# Fitting an antibody to the strands of a ThiS family protein

How do you grip a surface where greasy side chains sit beside charged ones, along strands that offer backbone hydrogen bonds? A binder has to cover the nonpolar groups without leaving polar ones buried and unpartnered. That is the problem our target, a ThiS family protein from Clostridia, poses for an antibody Fv.

The target: MNITVQLYPPLKFPDGAEYHQLEVKEGLSIGDLLKRLEAEGAFGDYSYQAVFAMVENDVAINDYILKAGQTVKILLRPAGG

Our starting Fv: VH: QVQLVQSGAEVKKPGSSVKVSCKASGGSIRNYIISWVRQAPGQGLEWMGWILAVLDMENYAQKFQGRVIITADESSNTAYMELNSLKSEDTAVYYCAKQLFPVRNALSDDDDRDVDIWGQGTMVTVSS VL: DIVLTQTPLSLPVSLGDQASISCRSSQSLLDSDGDTDLHWYLQKPGQSPKLLIYKVSNRASGVPDRFSGSGSGTDFTLKISRVEAEDLGVYFCSQFSLYTDSTFGAGTKLELK

Co-folded model of the target and the binder:
């Protein structure tokens, strides 16, 4: 299935693009996606533990199962207090 | 249906702290973005911060950074807001509210962003 | 830091009047997906705020159709086609952000002449 991944600054894909379309297996979770993107260099020096995901403008937690055609936005976690 | 019930009114002295509770029923607080908003007497609404317990994620309004601590206890289904170093200008009604941002997890795909849930408010009076 | 400026601050009306309240943002509230997290609340005396309109133009559940929201970018409007006694109170616009301070307008008091 195909999904779109959008990275918010300072996060960027290694090629400098702001978004990619990815082909992924059905049943892929947000948690699995974040680990994959970290391994592919998408977060630079940040770990996947420093980010969170939004799917279609809703916050998505790591166990959420992606659906075909969804857009995943990935952002740095805000600095807690 | 989900409800938010807050702790009772408090009277505090300057320099002390207050901790207001916000207990959810009819749903799990861990899955909500819970905001804290205050209103001084005769004044408007002022955003203090928010917590999303399932992600252990919170953020504070710049004005309150360093004085406010927002927490959640999943076992009691309760969020807390603690405000330190109280001053007379901190006299206000303090509200907790579920934000309109739905949280997606393995068990839920439904959008409920038009569901409005506020606590009843907690009056905190700071006087010498 | 996003400032929401409401006008007017006080709006005296007669029952049955049309009412219009403006909310202006210091920055565009349009996000990259074309969404805008600009909301309207009504607070009656002694009560918690209650959501009327979310994301500019969507009525919350149970809100009468005499309420409508419109606008884009920096300029937003709440309209009441025929004011009823239950509509009296203070109206707030708000914007929410996960990364920056969320803010409220100062409020517009809708009151009888």
């Amino acid at each position: 299935m195909n999904i779109t991944v959008q990275l918010y600054p300072p996060l960027k894909f290694p090629d400098g693009a702001e978004y990619h379309q990815l082909e992924v297996k059905e049943g892929l979770s947000i948690g699995d996606l974040l680990k994959r993107l970290e391994a592919e260099g998408a977060f630079g020096d940040y770990s996947y533990q420093a980010v969170f995901a939004m799917v279609e403008n809703d916050v998505a937690i790591n166990d959420y199962i992606l659906k075909a055609g969804q857009t995943v936005k990935i952002l740095l976690r805000p600095a807690g207090g | 249906q989900v409800q938010l019930v807050q702790s009772g009114a408090e009277v505090k002295k300057p320099g002390s702290s207050v901790k207001v509770s916000c207990k959810a029923s009819g749903g799990s607080i861990r899955n909500y973005i819970i905001s804290w908003v205050r209103q001084a007497p005769g004044q408007g609404l002022e955003w203090m911060g928010w917590i999303l317990a399932v992600l252990d994620m919170e953020n504070y309004a710049q004005k309150f950074q360093g004085r406010v601590i927002i927490t959640a206890d999943e076992s009691s289904n309760t969020a807390y807001m603690e405000l330190n170093s109280l001053k007379s200008e901190d006299t206000a009604v303090y509200y907790c509210a579920k934000q309109l941002f739905p949280v997606r997890n393995a068990l839920s795909d439904d959008d409920d962003r038009d569901v409005d849930i506020w606590g009843q408010g907690t009056m905190v009076t700071v006087s010498s | 830091d996003i400032v929401l400026t409401q006008t007017p601050l006080s709006l005296p009306v007669s029952l049955g009047d049309q009412a219009s309240i403006s909310c202006r943002s210091s920055q565009s509230l349009l996000d990259s997906d074309g969404d805008t997290d600009l909301h309207w609340y009504l607070q009656k005396p002694g009560q918690s705020p209650k959501l009327l309109i979310y994301k500019v133009s969507n009525r919350a559940s149970g809100v009468p159709d005499r309420f409508s929201g419109s606008g884009s970018g920096t300029d937003f409007t709440l309209k009441i086609s025929r004011v009823e006694a239950e509509d009296l109170g203070v109206y707030f616009c708000s914007q929410f952000s996960l990364y920056t301070d969320s803010t409220f307008g100062a409020g517009t008091k809708l009151e009888l002449k």

Every structure and verdict here comes from computation, with nothing measured in an assay. Binder residues are marked VH or VL, and unmarked residues are the target's. Numbering is sequential along each chain, with no antibody scheme.

At the outset, the third VH loop runs alongside D58 to I61, the second reaches I61, R77 and P78, and VL meets F52, M54, K73 and L75. We compare each design with the best so far, which we call the reference.

## Design 1

VH M57I + VL D31N makes the Fv bind worse, according to the prediction. VH M57 lies against F52, R77 and P78, whereas isoleucine keeps only P78. The pose shifts, taking VH V54 and VH L55 off I61, while VL 31 stays peripheral. Methionine's reach may help seat this loop, so we keep the starting Fv.

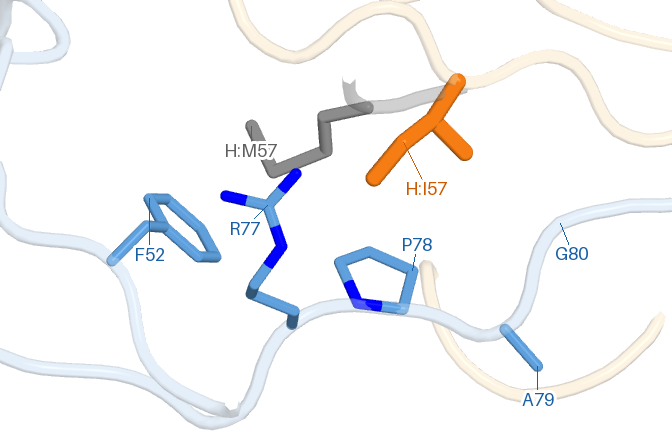
VH M57I beside F52, R77 and P78, with the old side chain gray, the new one orange and target residues blue. These views use one predicted model apiece and draw its polar contacts as dashes; the description keeps to bonds found in a majority of the models.

## Design 2

What VH I33L + VL D31S + VL L98Y produces is weaker predicted binding. Tyrosine at VL 98 keeps leucine's contacts with F52 and M54 and adds V59. VH 33 loses a faint touch on V59, and VL 31 remains marginal. Perhaps the bulkier, more polar ring suits this greasy patch poorly, but the contacts don't settle it.

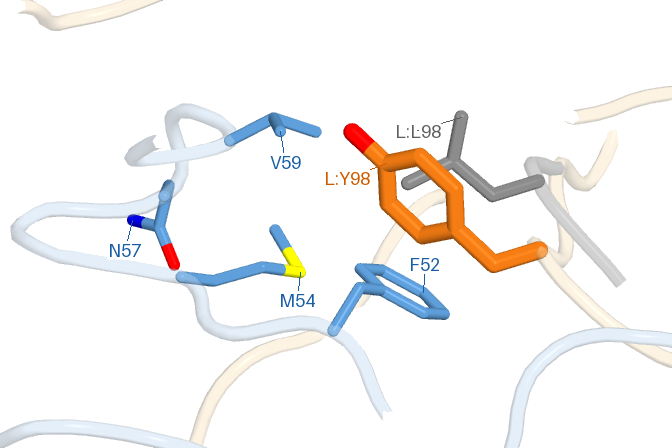
VL L98Y among F52, M54, N57 and V59.

## Design 3

VH L55F + VL D33L: a far worse binder, as modelled. In the reference, VH L55 rests on I61 and its backbone hydrogen-bonds to R77, while VL D33 pairs with K73. The variant cannot be placed reliably. Leucine cannot form that salt bridge, and phenylalanine might crowd its neighbors, but either explanation is conjecture.

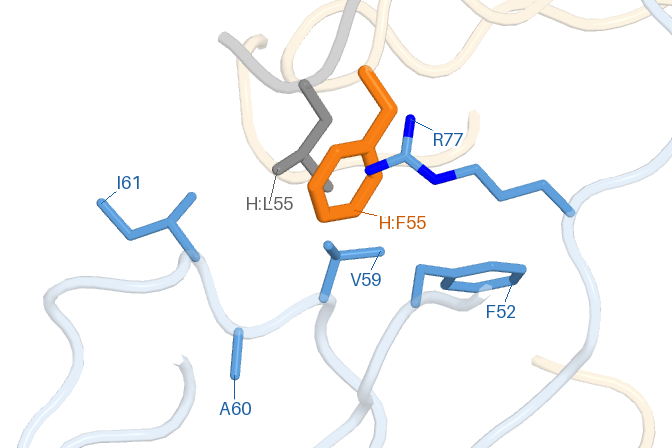
VH L55F with F52, V59, I61 and R77.

## Design 4

Relative to the reference, VH F101I + VH P102Y + VH A106P is predicted to bind better. VH 101 gives up M54, and VH 102 keeps both its D58 contact and its backbone bond to V59. VH P106 loses alanine's backbone hydrogen bond to D63 but rests against both D63 and I61. Proline may steady the loop, though no swap is isolated. All three go forward.

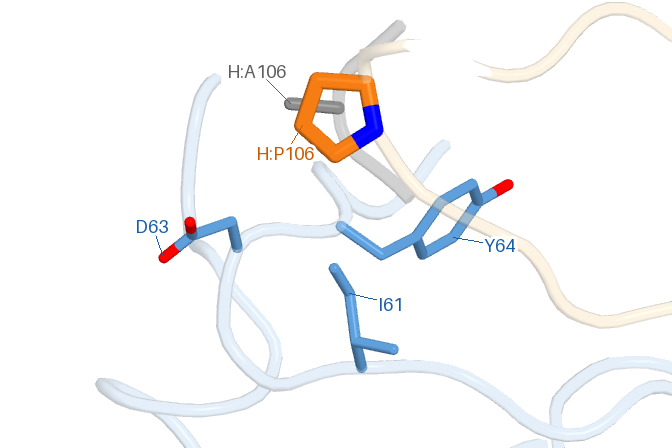
VH A106P next to I61, D63 and Y64.

## Design 5

Here is the Fv carrying VH N105S + VH L107S, which outperforms the reference in computed binding. VH 105 touches I61 before and after, and VH 107 has no lasting contact either way, so the contacts don't explain the gain. Small, polar serines may simply suit a loop facing water. This becomes our reference.

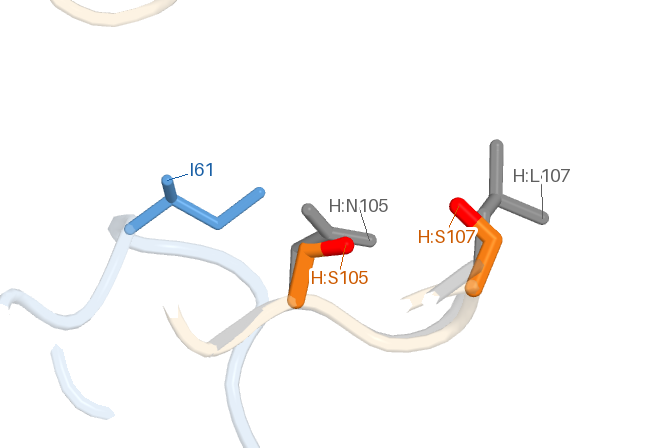
VH N105S + VH L107S, shown with I61.

## Design 6

VH E58I + VL S32D versus the reference, in predicted binding: about a tie. Where serine only brushes Y8, VL D32 hydrogen-bonds to it. VH 58 still skims the target's tail. Elsewhere, VH R104 gains a salt bridge to E56 and VH M57 loses P78. Gains and losses may cancel, and the reference stands.

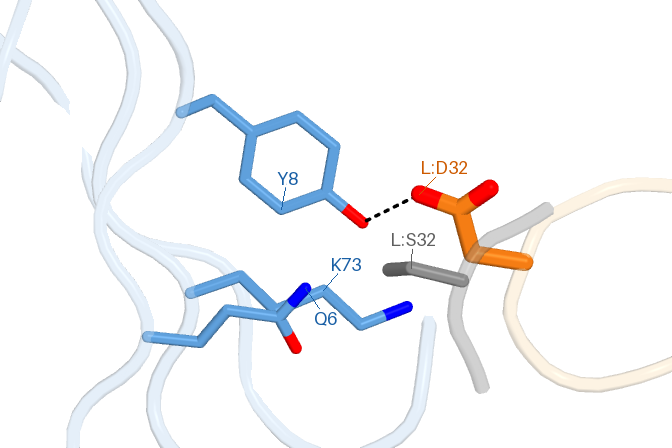
VL S32D near Q6, Y8 and K73.

## Design 7

VH L52F + VH Y102L + VL D35E makes modelled binding far worse. VH F52 leans more fully on V59, and VH L102 still engages D58 and V59. However, VL D35 and VL D33 both hydrogen-bond to N57 in the reference, and those bonds vanish, along with the one from VH R104 to Y64. Disturbed polar geometry may outweigh the added packing.

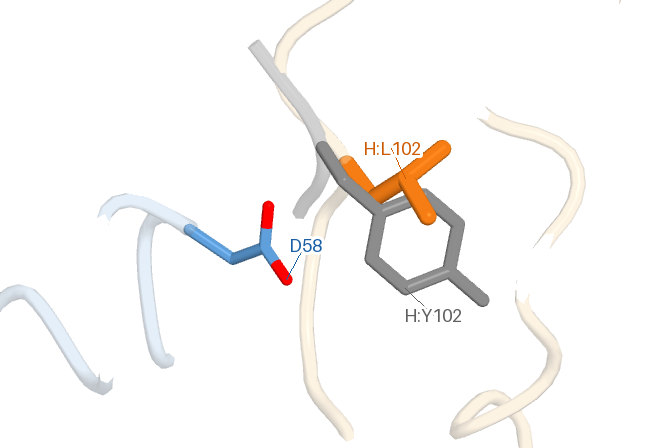
VH Y102L beside D58.

## Design 8

What we get from VL S32D + VL D35K + VL Y99M is tighter predicted binding. The bond from VL D32 to Y8 returns, as does the bridge from VH R104 to E56. VL M99 loses tyrosine's hydrogen bond to the L76 backbone, keeps F52 and L75, and adds P78, suggesting that a flexible nonpolar chain fits here.

Both N57 hydrogen bonds disappear again, so their loss alone is unlikely to explain design 7. We carry all three swaps forward, with the credit undivided.

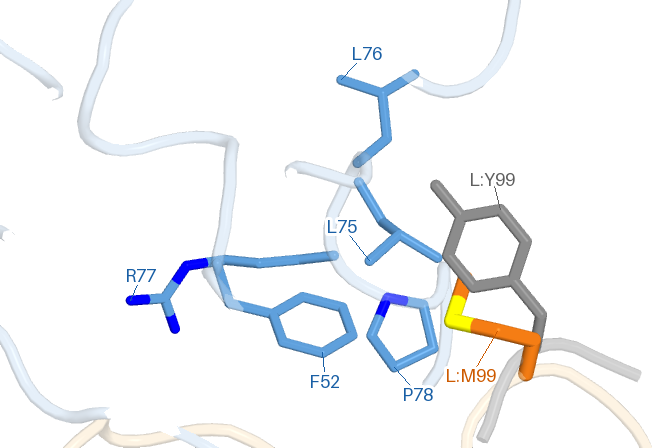
VL Y99M among F52, L75, L76 and P78.

## Design 9

VH L55I + VH R104G + VH S105T: a much poorer binder, by prediction. VH R104 lies along V55, D58, A60 and Y64, bridges to E56 and D58, and pairs its backbone with V59 and I61. Glycine retains only the V59 bond. VH T105 also leaves I61, while VH I55 preserves leucine's contacts. Removing the arginine is the likeliest cause.

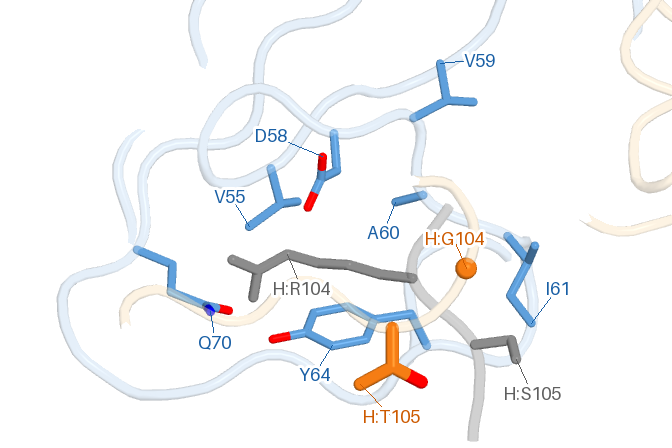
VH R104G + VH S105T with V55, D58, I61 and Y64.

## Design 10

Against the reference, VH R104Y + VH R113L + VL D33S is expected to bind far worse. VH Y104 keeps arginine's packing and backbone bonds, and hydrogen-bonds to D58. But the salt bridges go: VH 104 to E56 and D58, VH 113 to D58, and VL 33 to K73. Filling the space apparently cannot replace matching the charges, though we can't say which pair matters most.

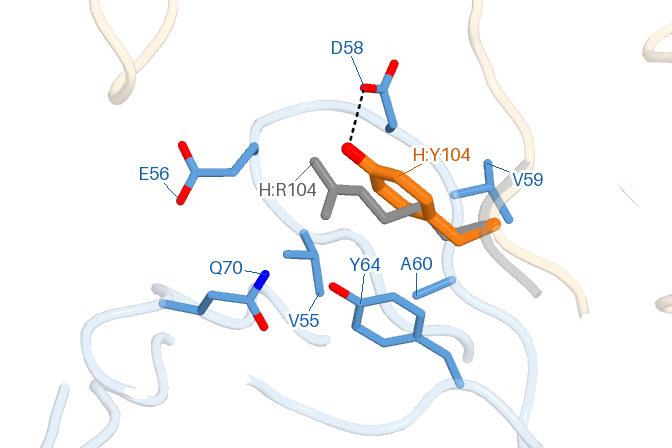
VH R104Y among V55, E56, D58 and Y64.

## Design 11

Next comes the Fv with VH E58D + VH Y102T + VH S105H, which underperforms the reference in modelled binding. VH D58 gains a hydrogen bond to the G81 backbone, VH T102 trades packing against the target's D58 for hydrogen bonds, and VH H105 stays on I61. VL M99 loses P78. New polar bonds must compete with water and may not repay the lost packing.

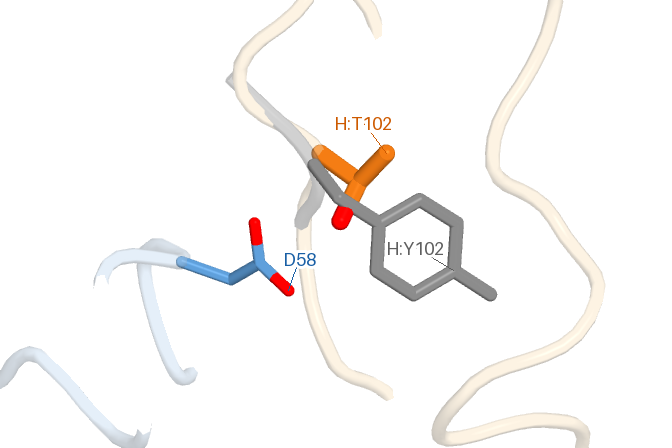
VH Y102T next to the target's D58.

## Design 12

VH A53S + VL T100M versus the reference: roughly even in computed binding. Neither position holds the target steadily, before or after, which probably explains the indifference. Elsewhere, VL D33 regains its bond to N57 and VH R104 loses its bridge to E56. We keep neither swap.

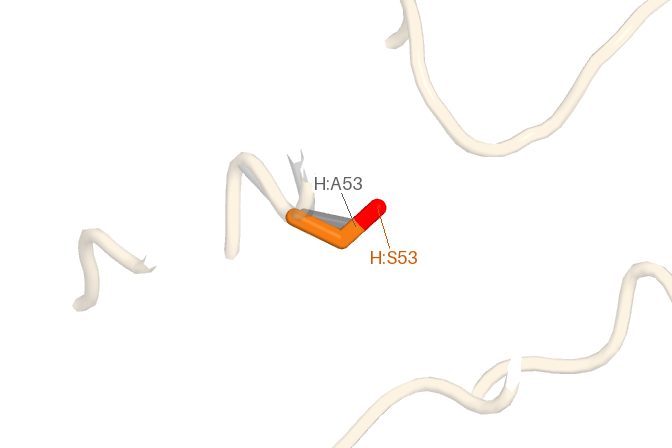
VH A53S, with no target residue close enough to draw.

## Design 13

VH V54I + VH M57F + VH R113Y leaves the Fv with far weaker predicted binding. No trustworthy pose emerges, so we have only the old contacts: VH V54 on I61, VH M57 across F52, R77 and P78, and VH R113 paired with D58. Added bulk, lost charge or both could be responsible.

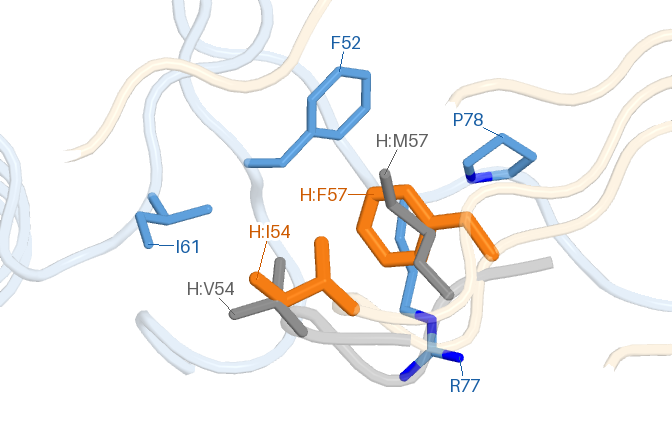
VH M57F + VH V54I with F52, I61, R77 and P78.

## Design 14

What VH L55T + VH V103A + VL D33N yields is a steep fall in expected binding. Again the Fv's placement is uncertain. Threonine offers I61 less nonpolar surface than leucine, and asparagine offers K73 no charge. VH V103 only grazes V59 and I61 in the reference. Design 3 also alters VH 55 and VL 33, casting suspicion on that pair without separating them.

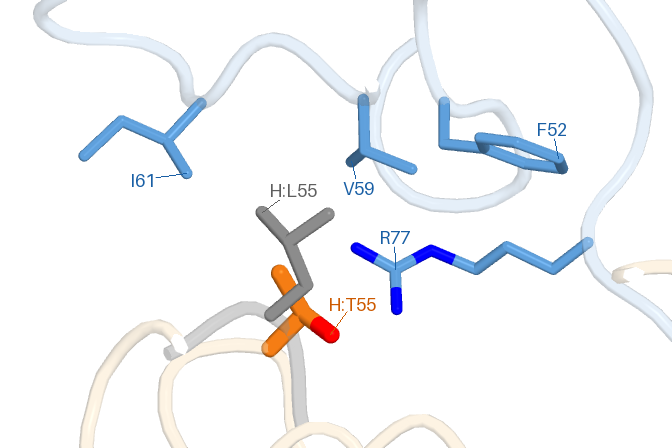
VH L55T, laid onto the earlier design's pose, with F52, V59, I61 and R77.

## Design 15

VH I33L + VH D56H + VH M57S: a far weaker binder, as computed. VH 33 and VH 56 lose only glancing contacts. VH S57, however, lets go of F52 and scarcely reaches R77 and P78. As in design 1, a shorter side chain seems unable to span this patch.

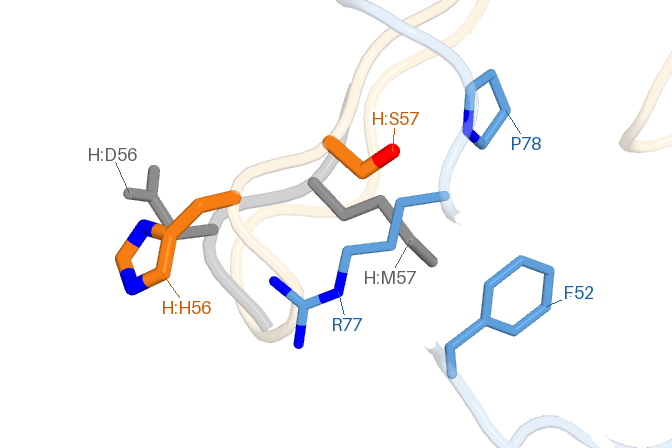
VH M57S + VH D56H near F52, R77 and P78.

## Design 16

Compared with the reference, VH L55M + VH Y102H + VH V103F is predicted to bind much worse. VH M55 adds V59 to leucine's contacts, and VH F103 settles on V59 and I61. Yet VH H102 loses the backbone bond to V59 and most of its D58 contact, while VH V54 leaves I61 and VH M57 leaves P78. Extra bulk may be prying the loop off the strand.

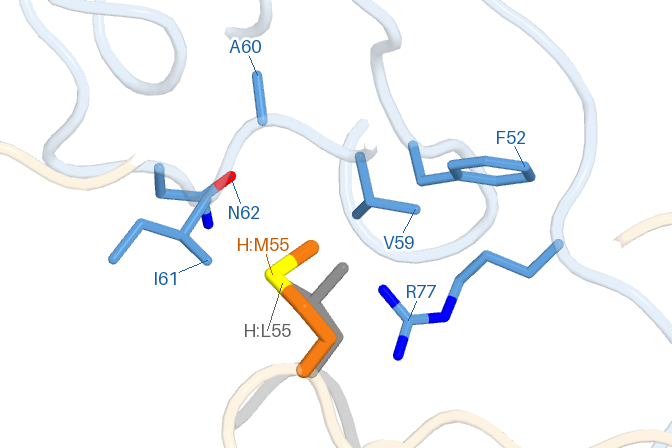
VH L55M among F52, V59, I61 and R77.

## What this target wants

The best overall is design 8, which also inherits the swaps of designs 4 and 5. Its interface is confidently modelled, and its predicted binding is far better than the starting Fv's.

Its sequence: VH: QVQLVQSGAEVKKPGSSVKVSCKASGGSIRNYIISWVRQAPGQGLEWMGWILAVLDMENYAQKFQGRVIITADESSNTAYMELNSLKSEDTAVYYCAKQLIYVRSPSSDDDDRDVDIWGQGTMVTVSS VL: DIVLTQTPLSLPVSLGDQASISCRSSQSLLDDDGKTDLHWYLQKPGQSPKLLIYKVSNRASGVPDRFSGSGSGTDFTLKISRVEAEDLGVYFCSQFSLMTDSTFGAGTKLELK

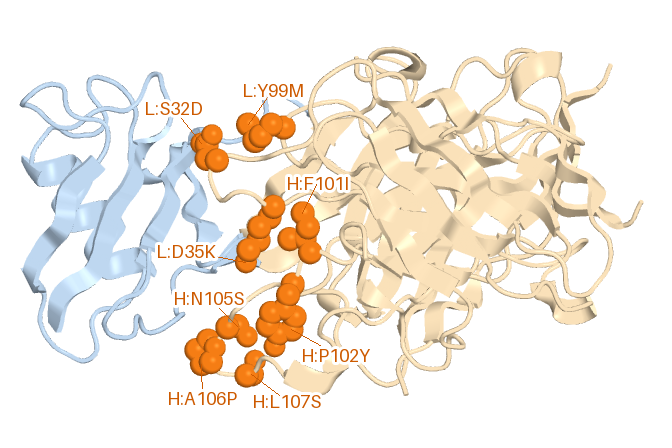
The whole final complex, target pale blue and binder pale orange, with side chains that differ from the start as orange spheres.

Because swaps always come in groups, each preference is an inference. The predictions favor a third VH loop that pairs its backbone with V59 and I61, with tyrosine at VH 102, serines at VH 105 and VH 107, and proline at VH 106. They also favor matched charges: VH R104 and VH R113 at the acidic patch around D58, and VL D33 opposite K73. VL D32 supplies an acceptor for Y8, though that bond is no guarantee of improvement.

Around this polar center, they favor medium-sized nonpolar side chains: VH V54 and VH L55 on I61, VL L98 on F52 and M54, and flexible methionines at VH 57 and VL 99 spanning F52 and P78. They count against removing the paired charges, replacing VH L55 or VH M57, and adding bulk near V59 at the expense of contacts already in place.